# Substitutions in a minibinder against a Crp-like helix-turn-helix protein

The target, a Crp-like helix-turn-helix protein from Dyella sp. AtDHG13: MQYHLFRLLSKELGTAAQLAADHSADERVAAFLIDLGERYAARGFSGTHFRLSMSRSDIANYLRLAPETVTRALGRLRSQGIIEIDGRAVILRDDVSLRAQAGGRASP

The starting binder, 72 residues long: HEEEEELRRRIERQIEFLRILFANFLADIREAIEAGDEELVRAYVEEYRVLFEGELEELERLIEELEEAEAQ

Predicted structure:
């Protein structure tokens, strides 16, 4: 009976859909951080060492993502050494990798 | 037109960003006042003043760009 195979294929499709959603979320969060840094730089503040003016839920609403999705995306960027976050203090450590992660979604 | 649609979306997002920025300003000021930290209150007011001026200027630019695009 093919019932077991169908369940395995359904699981694989669900996993693939989640990975695609995470990839898109990572791109949007990276682009957001670049945009925020650029806003600070345009006004005479550091574009790489700045205070995050939005909470996790504010970021999620702004990007139309779930808050836990934003948290996971930020966590991945931190674990890769691309950014540092301590409270509201943000450091963009690896601009090249951050922009690559943004995949051309970086906004001026 | 696609250009006009993109400009409208950017304007809406800019307004949303300003609303969030203002909410965070009020939260920061409230915390500094509760702590009795007068120097921090002044620092926040100055930081947010510069941020708001810049973001409002950008909003004005976007609106002007949209008006020019619509006039064509």
């Amino acid at each position: 009976m093919q019932y077991h195979l169908f369940r395995l294929l359904s699981k694989e499709l669900g996993t693939a859909a989640q990975l695609a959603a995470d990839h898109s979320a990572d791109e949007r969060v990276a682009a957001f951080l670049i945009d925020l840094g650029e806003r600070y730089a345009a006004r005479g503040f550091s574009g790489t060492h700045f205070r995050l003016s939005m909470s996790r839920s504010d970021i999620a609403n702004y990007l139309r993502l779930a808050p836990e999705t934003v948290t996971r995306a930020l966590g991945r960027l931190r674990s890769q050494g691309i950014i540092e976050i301590d409270g509201r203090a943000v450091i963009l450590r690896d601009d090249v990798s951050l922009r690559a992660q943004a995949g051309g979604r970086a906004s001026p | 037109h696609e250009e006009e649609e993109e400009l409208r979306r950017r304007i809406e997002r800019q307004i949303e960003f300003l609303r969030i920025l203002f909410a965070n300003f009020l939260a920061d000021i409230r915390e500094a006042i509760e702590a009795g930290d007068e120097e921090l209150v002044r620092a926040y007011v100055e930081e947010y003043r510069v941020l708001f001026e810049g973001e409002l200027e950008e909003l004005e630019r976007l609106i002007e760009e949209l008006e020019e695009a619509e006039a064509q």

The site on the target combines helix residues, including F32, L36, R39, Y40, R43, D58 and Y62, with strand residue R51 and loop residues F45, S53, M54, R64 and R88. The binder's first helix runs past target Y62, M54 and S53, while its second faces target F45, Y40 and R43.

Every structure and outcome here comes from a model's prediction, and none from a laboratory measurement. Each round makes substitutions in the working design, the best binder so far, and is judged against it.

Round 1. The predicted binding outcome for E16V with E55Q is a loss. The model finds no reliable pose for this variant. Binder E16 lay against target Y62, and binder E55 formed salt bridges with target R39 and R43. Glutamine has a similar shape but no charge, so weakened pairing with the arginines is a plausible cause, though valine may contribute.

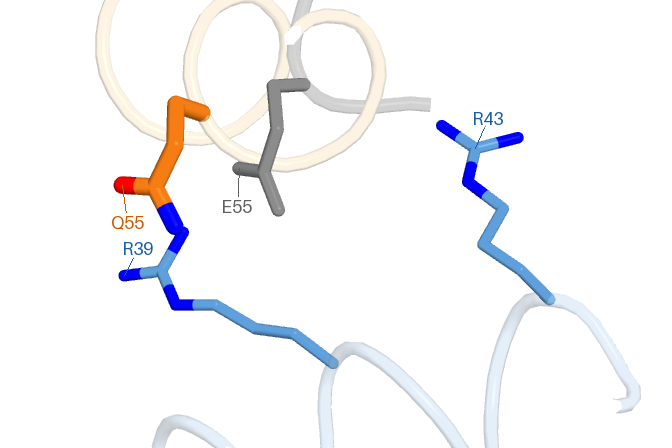
Binder E55Q beside target R39 and R43, with the old side chain gray, the new one orange and target residues blue. In every panel, a dashed line is a polar contact in that particular model; some don't hold up in repeat predictions, and the text doesn't count them.

Round 2. The binder is changed by E16R and Y44L. What follows for predicted binding is a large enhancement. On the first helix, R16 keeps the packing against target Y62 and adds a hydrogen bond to its backbone, despite the like charge of target R64 nearby. On the second, L44 packs against target R51, which the tyrosine only grazed. Binder N24 also gains hydrogen bonds to target Y40 and the backbone of R51 and M54. Either substitution could be responsible, and both are carried forward.

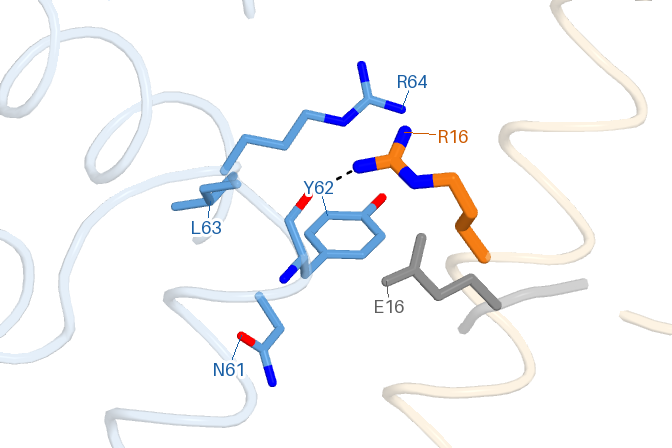
Binder E16R with target N61, Y62, L63 and R64.

Round 3. Summary for I20L with Y48N: a predicted improvement. L20 keeps the isoleucine's contacts with target M54, D58 and Y62 and also reaches F32. Leucine branches farther from the backbone, which may suit this largely hydrophobic patch. N48 makes no lasting contact, where tyrosine brushed target Y40 and R51. Binder D28 now packs on target R51, although binder N24 gives up its bonds to Y40 and R51, and binder E47 loses a salt bridge to R51. Both substitutions join the working design.

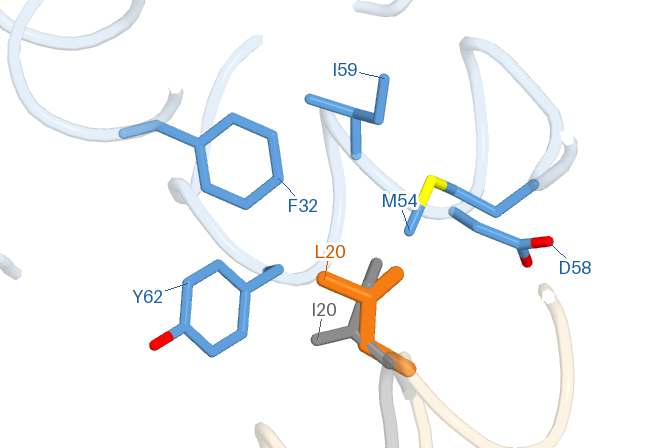
Binder I20L among target F32, M54, D58, I59 and Y62.

Round 4. The sequence containing L21V and D28K is predicted to bind more loosely. Binder position 21 has no stable contact either way. Binder D28 had a salt bridge to target R51 and a hydrogen bond to S53, and lysine retains only packing on R51. A positive charge beside that arginine probably hurts, even though binder E31 picks up a salt bridge to it.

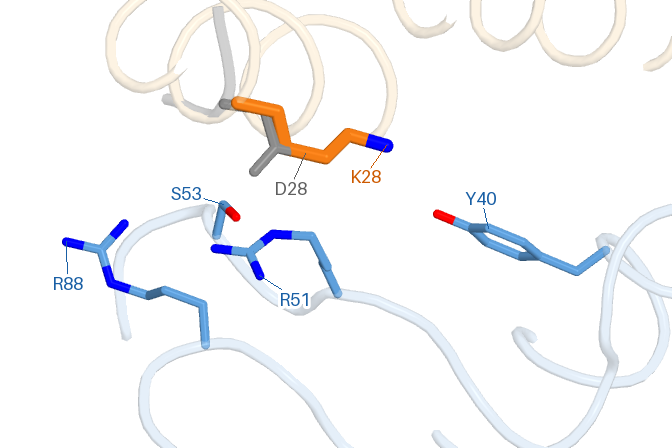
Binder D28K near target Y40, R51, S53 and R88.

Round 5. Per the model, F17P with A23S probably lowers affinity sharply. No dependable pose emerges. Binder F17 packed against target L36, R39 and Y62, whereas binder A23 merely skimmed target D58. Proline removes the ring and cannot donate a backbone hydrogen bond within the helix, making it the likelier culprit.

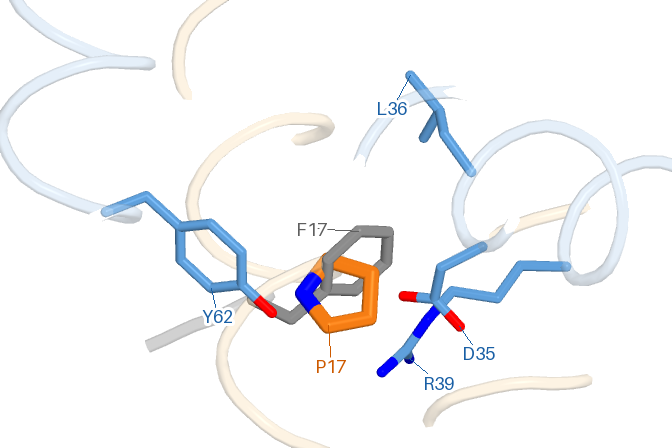
Binder F17P, laid onto the working design's pose, with target D35, L36, R39 and Y62.

Round 6. The binder bearing F17A and L20Q is expected to stick far worse than the working design. The model cannot place it with confidence. These positions, about a helical turn apart, together covered target F32, L36, M54 and Y62. Shrinking one and making the other polar probably strips away much of the hydrophobic contact.

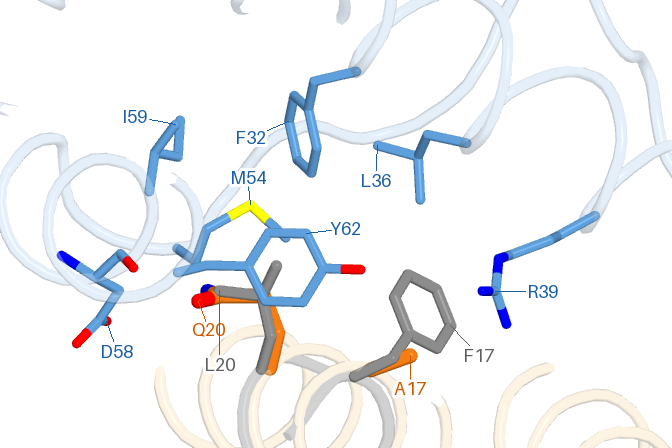
Binder L20Q and F17A, laid onto the working design's pose, with target F32, L36, R39, M54, D58, I59 and Y62.

Round 7. The computed outcome for N48Y with L56I is a wash. The restored tyrosine lightly touches target Y40 and R51, and binder N24 regains its hydrogen bond to Y40. Binder position 56 has no steady contact with either side chain. Since reversing Y48N appears to cost little, I20L probably supplied the gain in round 3. The working design is unchanged.

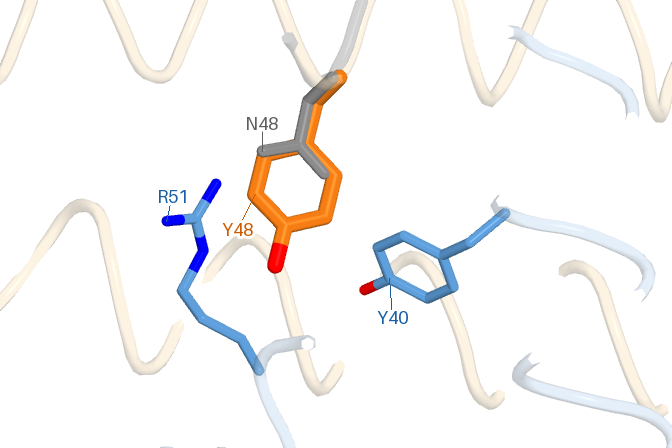
Binder N48Y beside target Y40 and R51.

Round 8. The binder is changed by R13M and L20I. What follows is a severe impairment of predicted binding. No convincing pose remains. Binder R13 had only glancing contact with target Y62, S107 and P108, while binder L20 sat against target F32 and M54. Earlier designs held a pose with isoleucine at 20, so losing the arginine may matter too, though its light contacts do not explain why.

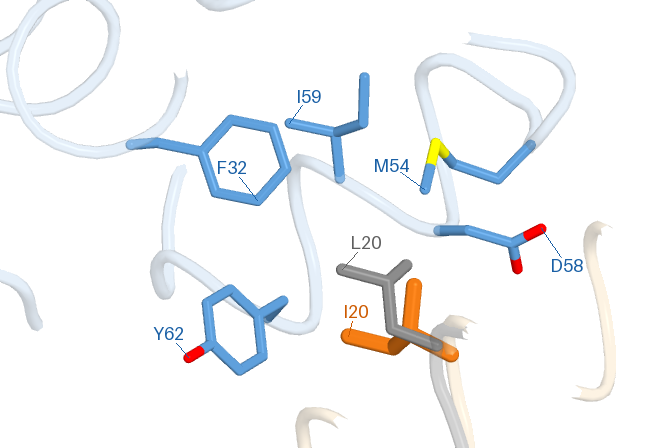
Binder L20I, laid onto the working design's pose, with target F32, M54, D58, I59 and Y62.

Round 9. Summary for R13E with L20E: a large predicted setback. The variant has no trustworthy pose. Glutamate at binder position 20 would put a negative charge against hydrophobic target F32 and M54 and beside acidic D58. That is a likely penalty, but it cannot be separated from the charge reversal at binder position 13.

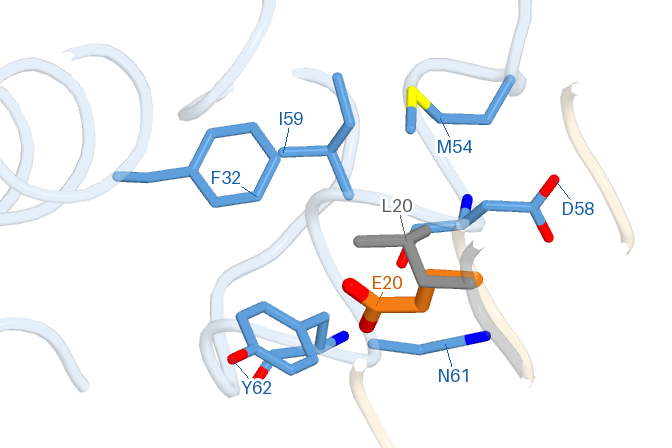
Binder L20E, laid onto the working design's pose, with target F32, M54, D58, I59, N61 and Y62.

Round 10. The sequence containing Q14N and L51I is modelled as binding more loosely. Binder Q14 hydrogen-bonded to target R39, which the shorter asparagine scarcely reaches. On the second helix, I51 keeps target Y40 and F45 but loses R43. Both substitutions seem to cost reach, and a new contact between binder F17 and target F32 does not compensate.

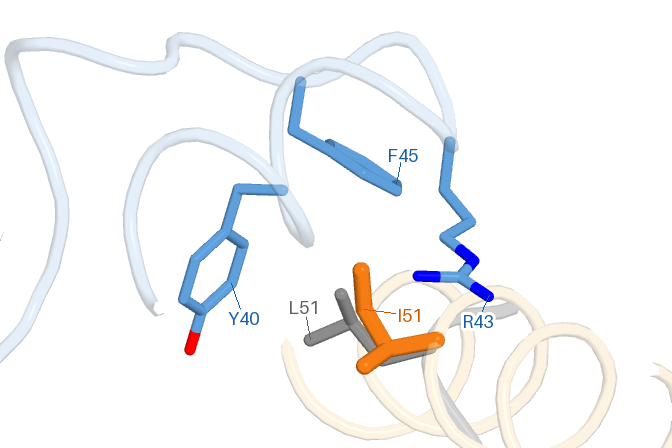
Binder L51I with target Y40, R43 and F45.

Round 11. Per the model, E31S with E55Q probably lowers affinity a great deal. The pose becomes uncertain. Binder E31 paired with target R88, and binder E55 with target R39 and R43, so acids disappear from both helices. E55Q has now accompanied a loss with two different partners, which strengthens the case for its charge.

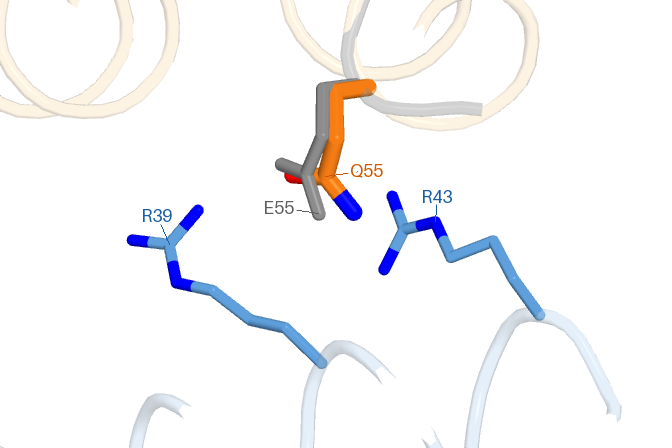
Binder E55Q, laid onto the working design's pose, with target R39 and R43.

Round 12. The binder bearing E12Q and D28Y is predicted to stick much worse than the working design. Binder position 12 loses only a faint contact with target R64. Y28 packs on and hydrogen-bonds to target R51, but lacks the aspartate's salt bridge and its bond to target S53. Binder E55 also stops packing on target R43. Together with round 4, this suggests that position 28 needs a small acid.

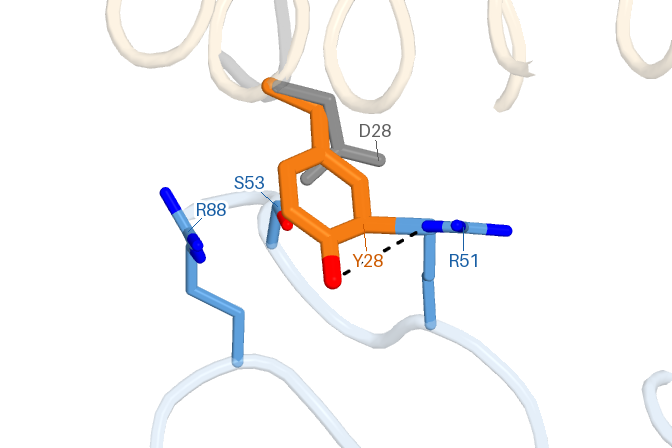
Binder D28Y near target R51, S53 and R88.

Round 13. The predicted outcome for R13K with A23S is a wash. K13 stays positive and packs on target Y62 and P108, while S23 just brushes target M54 and D58. Neither is kept. The apparent tolerance for serine points to proline as the problem in round 5.

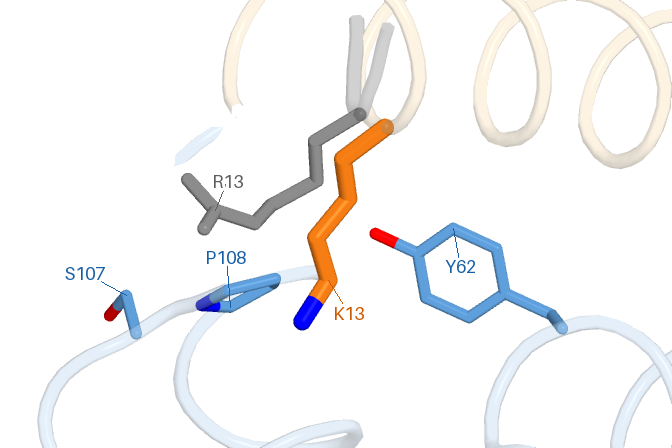
Binder R13K with target Y62, S107 and P108.

Round 14. The binder is changed by L20A and E47P. What follows for modelled binding is a large impairment. A20 still touches target M54 and D58 but no longer F32 or Y62. P47 packs on target Y40 as well as F45, yet may distort the second helix. The pose shifts, and despite some new contacts, binder Q14 loses its hydrogen bond to target R39 and binder N24 its hold on target S53 and the M54 backbone.

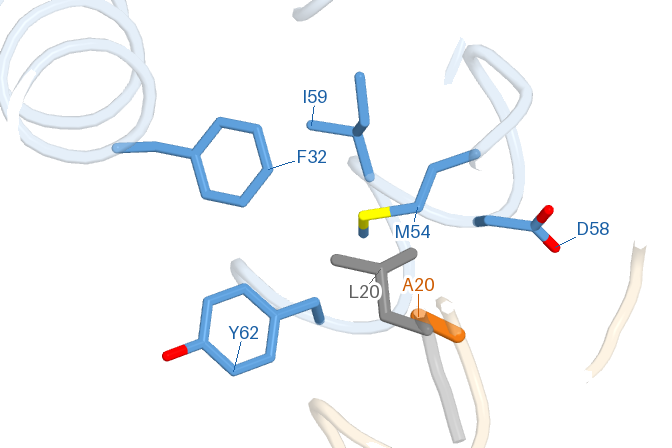
Binder L20A among target F32, M54, D58, I59 and Y62.

Round 15. Summary for R16Y with E58D: a predicted setback. Y16 packs on target Y62 but forfeits the hydrogen bond to its backbone. Binder D58 gains a salt bridge to target R43, while binder L51 loses target F45. The backbone bond may be worth more than the new salt bridge and the relief from like charge near target R64.

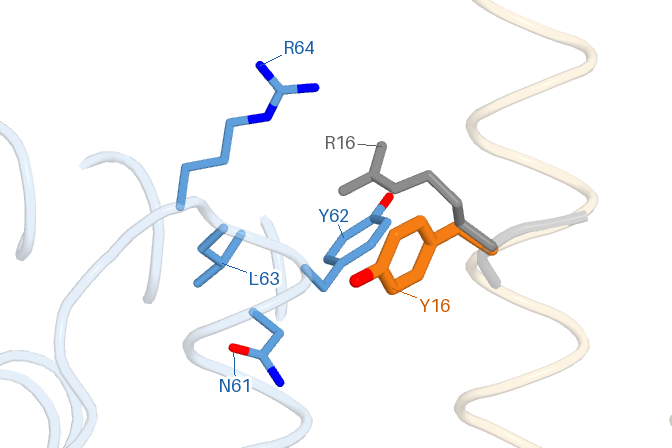
Binder R16Y with target N61, Y62, L63 and R64.

Round 16. The sequence containing L21V and E55L is expected to bind far more loosely. The model settles on no clear pose. Binder L21 had no persistent contact, whereas leucine at 55 cannot form the salt bridges to target R39 and R43. Every variant lacking this glutamate has fared worse, although each had a second substitution.

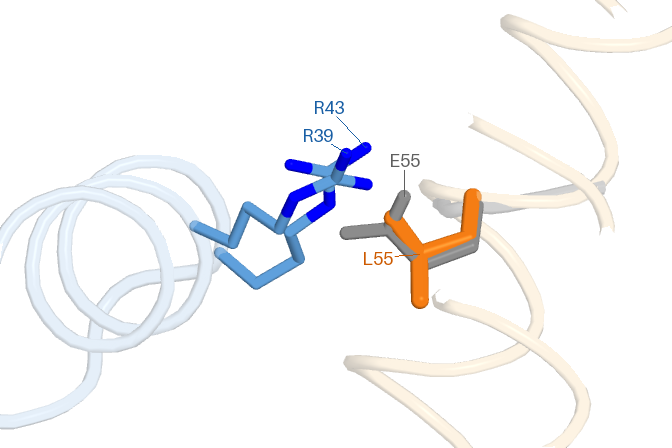
Binder E55L, laid onto the working design's pose, with target R39 and R43.

Round 17. Per the model, F17M with E47M probably boosts affinity. M17 packs on target L36, R39 and Y62, as phenylalanine did, and M47 retains target F45. Binder E31 gains a salt bridge to target R51, while binder L51 loses R43 and F45. Flexible methionine may fit better at 17, and should suit an aromatic neighbor better than glutamate at 47, but the contacts do not settle the cause. Both substitutions are carried forward.

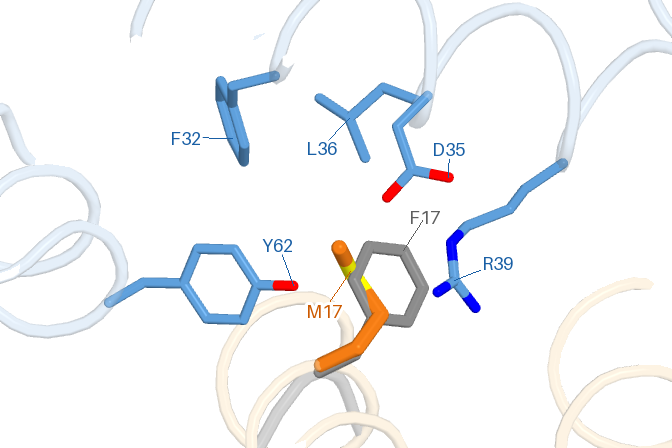
Binder F17M with target F32, D35, L36, R39 and Y62.

Round 18. The binder bearing M17K and V50W is predicted to stick far worse than the working design. It cannot be placed reliably. Lysine would bring charge against target L36 and positive R39, and tryptophan may be too bulky where valine met target F45. Either could disrupt the interface.

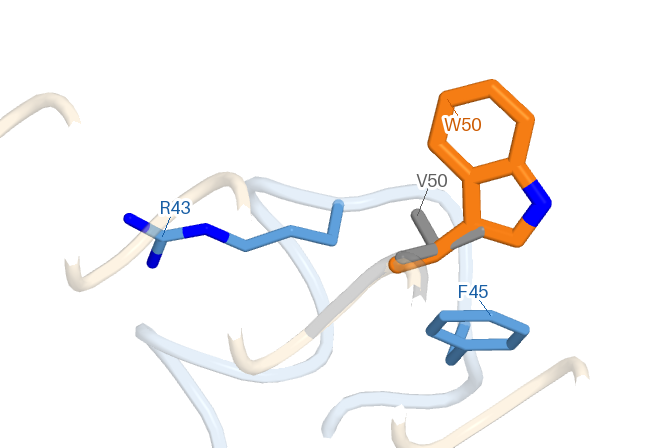
Binder V50W, laid onto the working design's pose, with target R43 and F45.

Round 19. The computed outcome for M17F with L20I is a loss. F17 meets the same target residues as methionine. I20 keeps target F32, M54 and Y62 but trades D58 for I59. Binder L51 recovers target R43 and F45, while binder E55 stops packing on R39. Since I20 also reaches target F32 here, leucine's apparent advantage is probably a matter of finer fit, and neither reversal is tested alone.

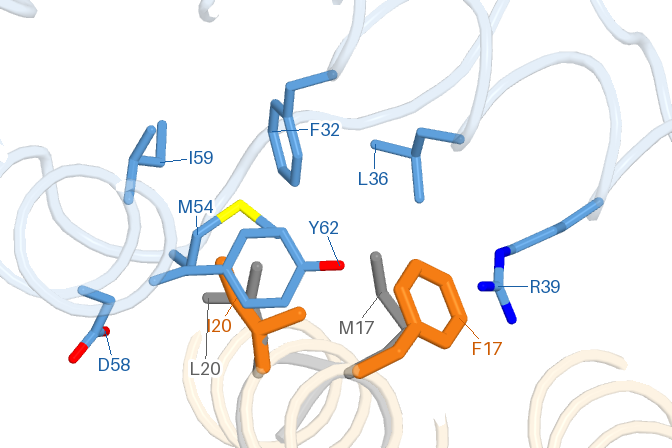
Binder L20I and M17F with target F32, L36, R39, M54, D58, I59 and Y62.

The best design is the one from round 17, carrying E16R, F17M, I20L, Y44L, E47M and Y48N. It has a confidently modelled interface and is predicted to bind far better than the start.

Its sequence: HEEEEELRRRIERQIRMLRLLFANFLADIREAIEAGDEELVRALVEMNRVLFEGELEELERLIEELEEAEAQ

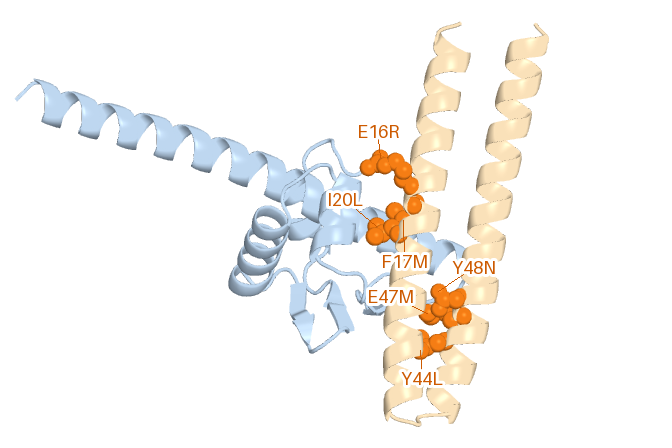
The whole final complex, with the target pale blue, the binder pale orange and the side chains that differ from the start as orange spheres.

For this target, the predictions favor a hydrophobic center, with binder M17 and L20 covering target F32, L36, M54 and Y62. On the second helix, binder M47 and V50 meet target F45, and binder L51 meets Y40. Around these, they favor acids facing the target's arginines: binder E55 for R39 and R43, D28 for R51, and E31 for R51 and R88. Hydrogen bonds complete the interface, from binder Q14 to target R39, from binder R16 to the Y62 backbone, and from binder N24 to the S53 and M54 backbone. Binder position 13 appears to prefer a positive side chain.

The predictions argue against charged, polar or very small residues at binder positions 17 and 20, removing the acids at 28 and 55, proline within the helices, and possibly great bulk at 50. Because substitutions came in pairs, these preferences are inferences, firmest where several rounds agree.